The binder covered a largely hydrophobic surface on a type I restriction endonuclease from Aeromonas (possibly a single domain of it), where several helices meet an exposed strand edge. All the structures and binding effects described here were computed, and none were measured.

Target sequence: MENRAREKAFQDHIIEQLAASGWLVGESAHYDKERALYPEDLIAYVQESQPEGWQKYRKTYGEEPERHLLNAVVRSLESDERGTLWLLRHQVEDRGHRLAVATFKPDHDLNPELVERYAKNRLRVVPELVYSPHGYEGRLDLTLFLNGIPVATLELKSCFKQSLENAAAVPLRPPTGDGGQA

Starting binder, a 91-residue minibinder: MSKREERREFIRDLLELLEAAFFNMNVPGITITINLPGAGGPLILKFDNPSDYLKMSEEERDELIDRLVEAVESGEDSSEFVFSFPDEDEE

The binder's first helix lay across the hydrophobic patch, and its first strand paired with the target's strand. Each round mutated the parent, meaning the best binder up to that point.

Round 1 changed E to D at position 6, R to L at 7, T to V at 33 and D to E at 89. Binder E6 had hydrogen-bonded to target H90, R7 had rested on target L85, T33 had paired with target T153, and D89 had been free. Predicted affinity was essentially unchanged, and the parent stayed. The shorter D6 lost its bond, but L7 still met target L85 and V33 kept the backbone pairing, suggesting that the threonine hydroxyl was dispensable.

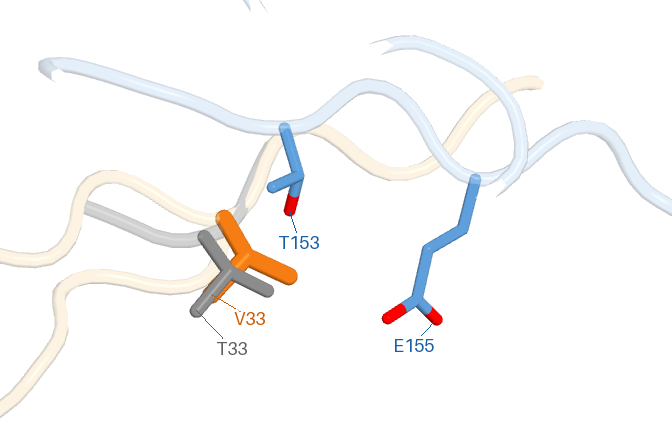
T to V at position 33 near target T153 and E155, with the old side chain gray, the new one orange and target residues blue. The close-ups each come from a single predicted structure, whose polar contacts are dashed; the discussion ignores those that don't recur across predictions.

Round 2 tried T to I at position 31, which paired with target E155, and N to F at 35, which grazed target V151. The modelled interface was about as good as before, so neither was kept. I31 held the pairing, while F35 bonded to the backbone of target V151 and lay against A152 and T153. Contacts lost elsewhere may have offset this.

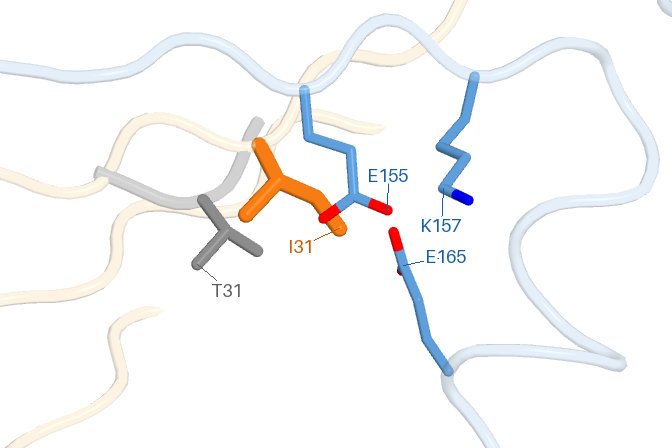
T to I at position 31, with target E155, K157 and E165.

Round 3 combined F to M at position 10, E to W at 16, M to T at 25 and D to S at 87. Binder F10 had sat against target L85, L88 and F104, and M25 against target I14, Q17 and L18. E16 had brushed target K105, and D87 had no lasting contact. This variant was predicted to bind more weakly and was dropped. It could not be placed reliably, so removing two large hydrophobic anchors is only a plausible cause.

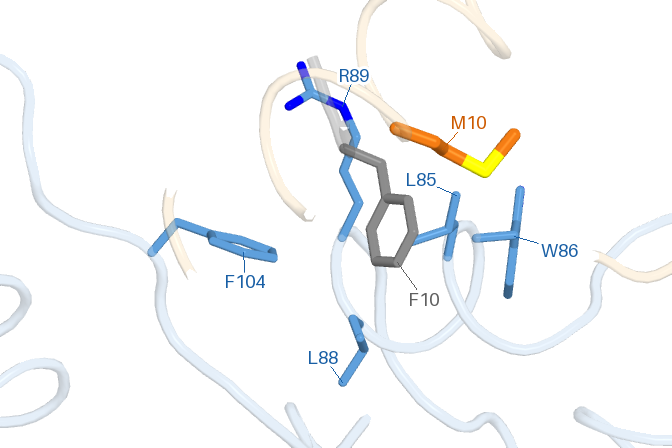
F to M at position 10, with target L85, L88, R89 and F104.

In round 4 came K to R at position 3, which just reached target E81, and D to N at 89, which touched nothing consistently. Expected affinity hardly moved, and the parent stood. Both new residues remained peripheral.

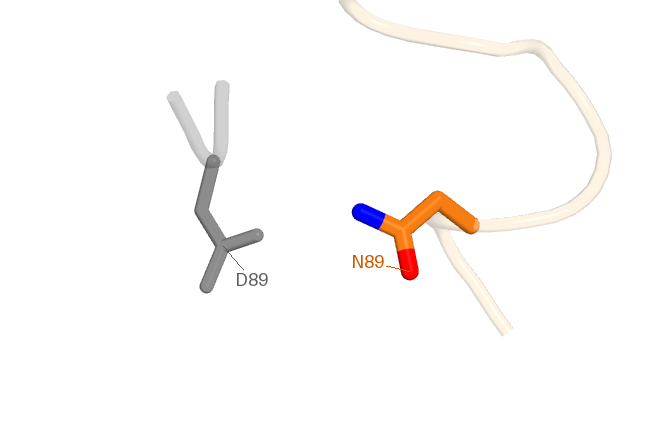
D to N at position 89, with the old binder laid onto the new pose and no target residue close enough to draw.

Round 5 made R to Y at position 7, D to Q at 13, M to L at 25 and V to S at 27. Binder R7 had lain on target L85, D13 had formed a salt bridge with target R89, and M25 and V27 had covered the helix around target I14. The mutations were expected to enhance affinity, and all were carried forward. Y7 met target L85, Q13 hydrogen-bonded to R89, and L25 and S27 touched target I14 and F10 respectively. The binder's helix also gained contacts with target W23, K105 and Y118, so better seating may explain the gain.

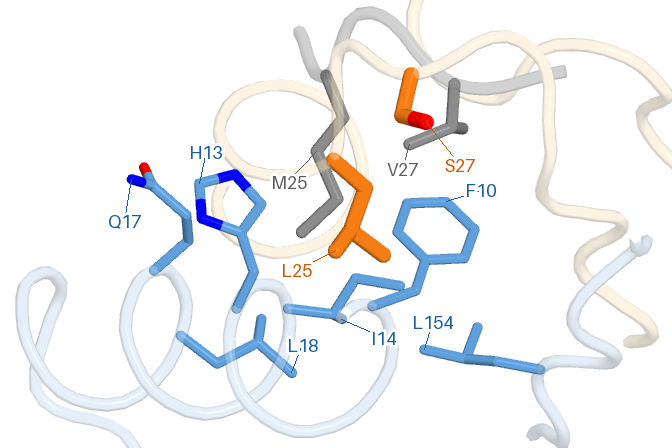
M to L at position 25 and V to S at 27, with target F10, H13, I14, Q17 and L18.

Round 6 paired L to M at position 17, then against target F104, Y118 and L146, with N to F at 35, whose backbone bonded to target V151. The modelled interface improved, giving a new parent. M17 reached target L123, F35 spread over target P150 through T153, and binder Q13 traded target R89 for the backbone of K105. Since F35 had brought no net gain in round 2, its value may depend on the surrounding residues, or M17 may have mattered more.

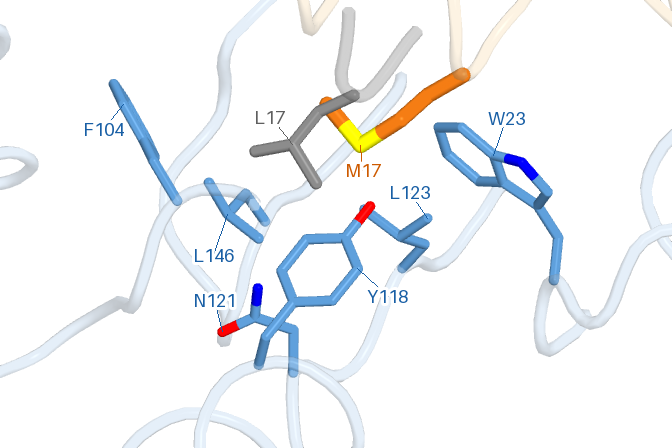
L to M at position 17, with target W23, F104, Y118, L123 and L146.

Round 7 changed Y to E at position 7, Q to M at 13, I to F at 30 and T to F at 31. These had engaged target L85, F104 and K105, L154 and L156, and E155, respectively. The design was predicted to bind more weakly and was set aside. M13 lost the hydrogen bond to target K105, F30 left L154, and F31 no longer paired with E155. Adjacent bulky rings may have disturbed the strand.

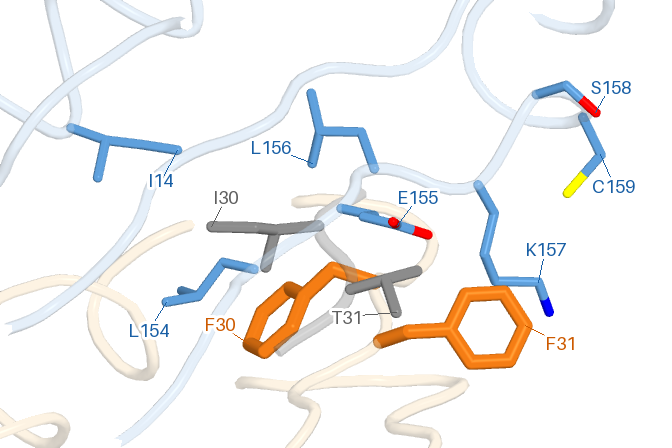
I to F at position 30 and T to F at 31, with target L154, E155, L156 and K157.

Round 8 introduced F to Y at position 10, seated among target L85, L88, F104 and V151, and F to K at 23, a loop residue without a regular partner. Tighter binding was predicted, and both mutations were adopted. Y10 kept most of the ring's contacts, and K23 made a backbone hydrogen bond to target H13. That bond could have helped, though neither mutation was tested alone.

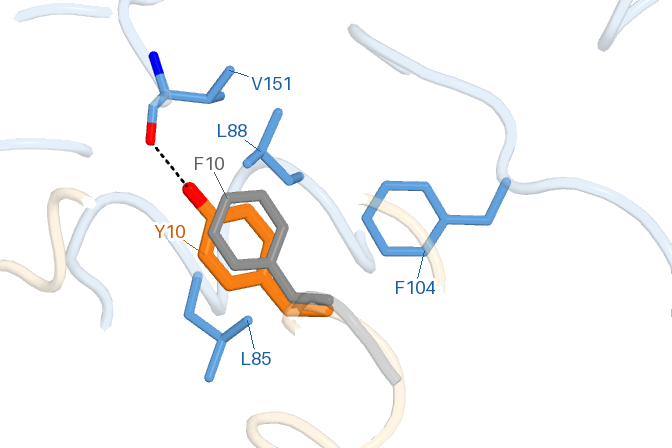
F to Y at position 10, with target L85, L88, F104 and V151.

Round 9 tested Y to K at position 7, on target L85, and A to R at 20, which skimmed target Q17, L18 and S21. The modelled interface deteriorated sharply, and the parent was retained. K7 hardly reached target L85 and R20 found no stable partner. A long charged side chain may have fitted poorly where alanine had sat.

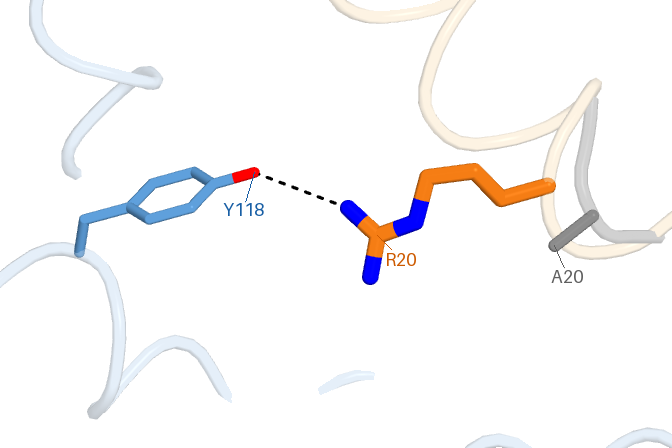
A to R at position 20 with target Y118, the old binder laid onto the new pose.

Round 10 made M to F at position 17, against target L123, and D to K at 77, clear of the target. Predicted binding stayed level, so the parent remained. F17 added target Y118 and L146, while K77 stayed free. The pocket apparently accepted a ring without rewarding it.

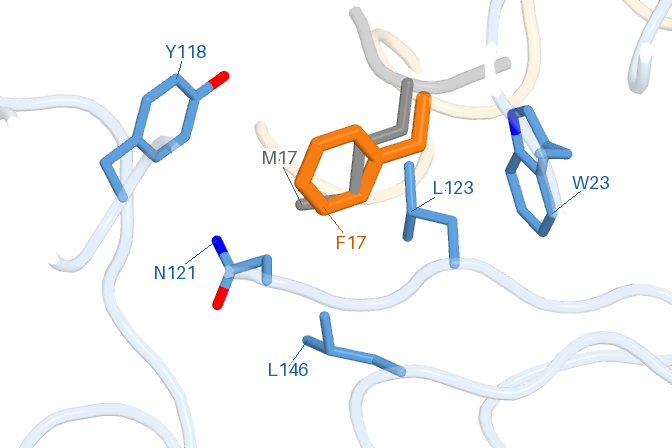
M to F at position 17, with target W23, Y118, L123 and L146.

Round 11 altered the first helix with E to D at positions 6 and 9, R to P at 12 and E to P at 16. Binder E6 had touched target L85 and H90, E9 had sat near the like-charged target D107, R12 had been free, and E16 had formed a salt bridge with target K105. The set was expected to reduce affinity greatly and was discarded. D9 gained a salt bridge to target R89, but the H90 and K105 interactions vanished. Proline cannot donate a backbone hydrogen bond, so the pair probably distorted the helix.

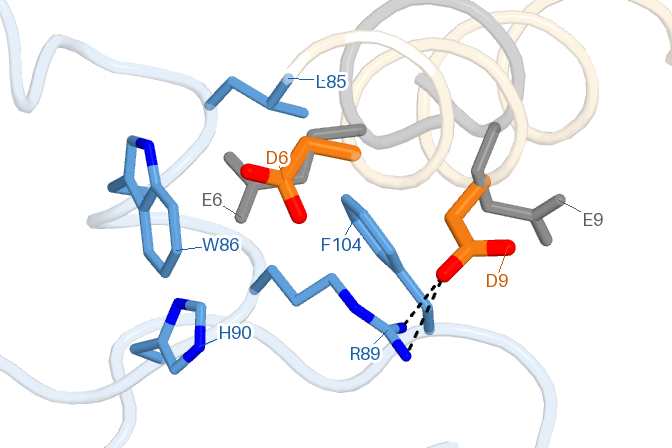
E to D at positions 6 and 9, with target L85, R89, H90 and F104.

Round 12 changed N to L at position 24, backbone-bonded to target H13, and P to L at 37, resting on target T84. Much weaker binding was predicted, and neither was kept. The binder took a different pose, with L24 on target Q17 and L37 pairing with V151, as binder F35 had done. The original loop residues may have helped hold the alignment.

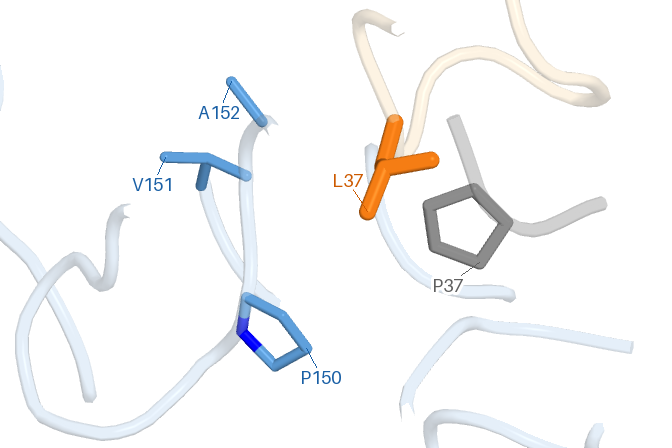
P to L at position 37 with target P150, V151 and A152, the old binder laid onto the new pose.

Round 13 brought K to N at position 23 and T to N at 31, whose backbones had bonded to target H13 and E155 respectively. The modelled interface improved, and this became the parent. Both bonds survived, and N23 also touched and hydrogen-bonded to target Q17. A short amide plausibly suited that polar neighbor, though N31 may have contributed.

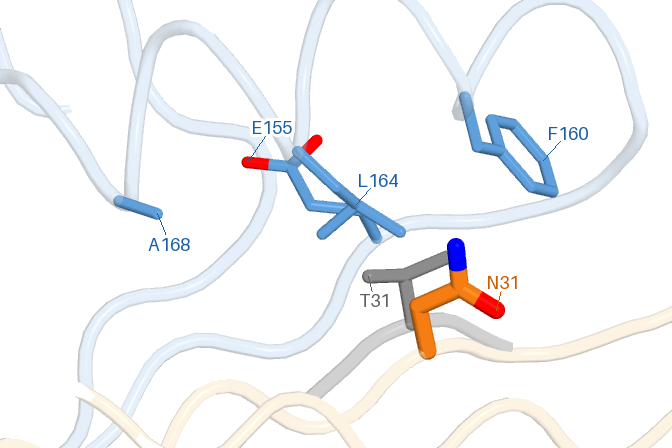
T to N at position 31, with target E155, F160, L164 and A168.

Round 14 combined K to E at position 3, then without a partner, and A to Q at 20, nestled against target L18. The variant was predicted to bind far more weakly and was dropped. E3 just reached target R89, Q20 lost L18, and binder M17 and N23 lost their hydrogen bonds. Crowding at position 20 would fit both this and round 9.

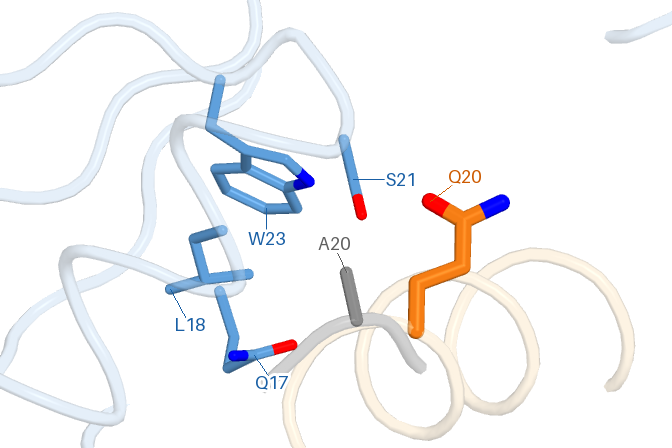
A to Q at position 20, with target Q17, L18, S21 and W23.

Round 15 repeated K to E at position 3 alongside A to T at 39, both sites lacking persistent contacts. The pair was expected to reduce affinity substantially, leaving the parent in place. Neither new residue engaged the target, so the contacts do not explain the loss. The shared E3 does caution against blaming round 14 on position 20 alone.

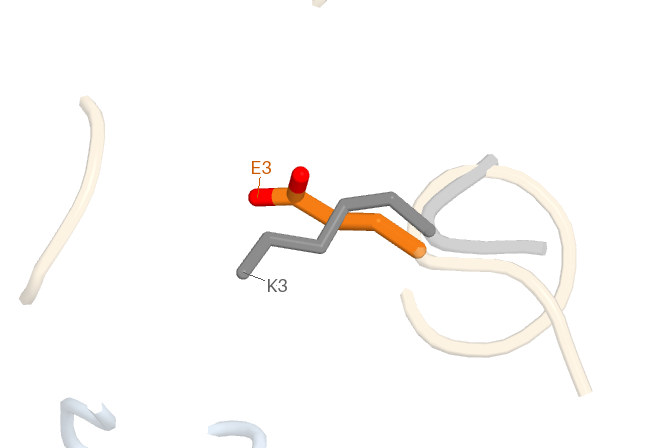
K to E at position 3, with the old binder laid onto the new pose and no target residue near enough to draw.

The best design overall came from round 13 and was predicted, with a confidently modelled interface, to bind far more tightly than the start.

Final binder: MSKREEYREYIRQLLEMLEAAFNNLNSPGINITIFLPGAGGPLILKFDNPSDYLKMSEEERDELIDRLVEAVESGEDSSEFVFSFPDEDEE

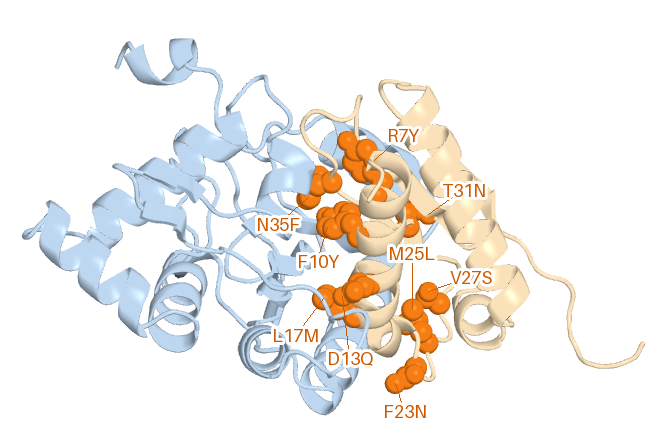
The final complex, with the target pale blue, the binder pale orange and side chains that differ from the start as orange spheres.

For this target, the predictions favored an unbroken binder helix with aromatics at positions 7 and 10 over target L85, L88 and F104, and hydrophobic residues at 14, 17 and 18 facing target V151, L123 and L144. They favored amides at 13 and 23 for hydrogen bonds to target K105 and Q17, alanine at 20, and leucine at 25 against target I14. Along the target's strand, they favored continuous backbone pairing from binder 29 to 35, with isoleucines at 30 and 32 on target L154 and a ring at 35. Since mutations always came in groups, the things to avoid are inferences: helix prolines, larger residues at 20, adjacent rings at 30 and 31, glutamate at 3, and replacing binder N24 and P37 together.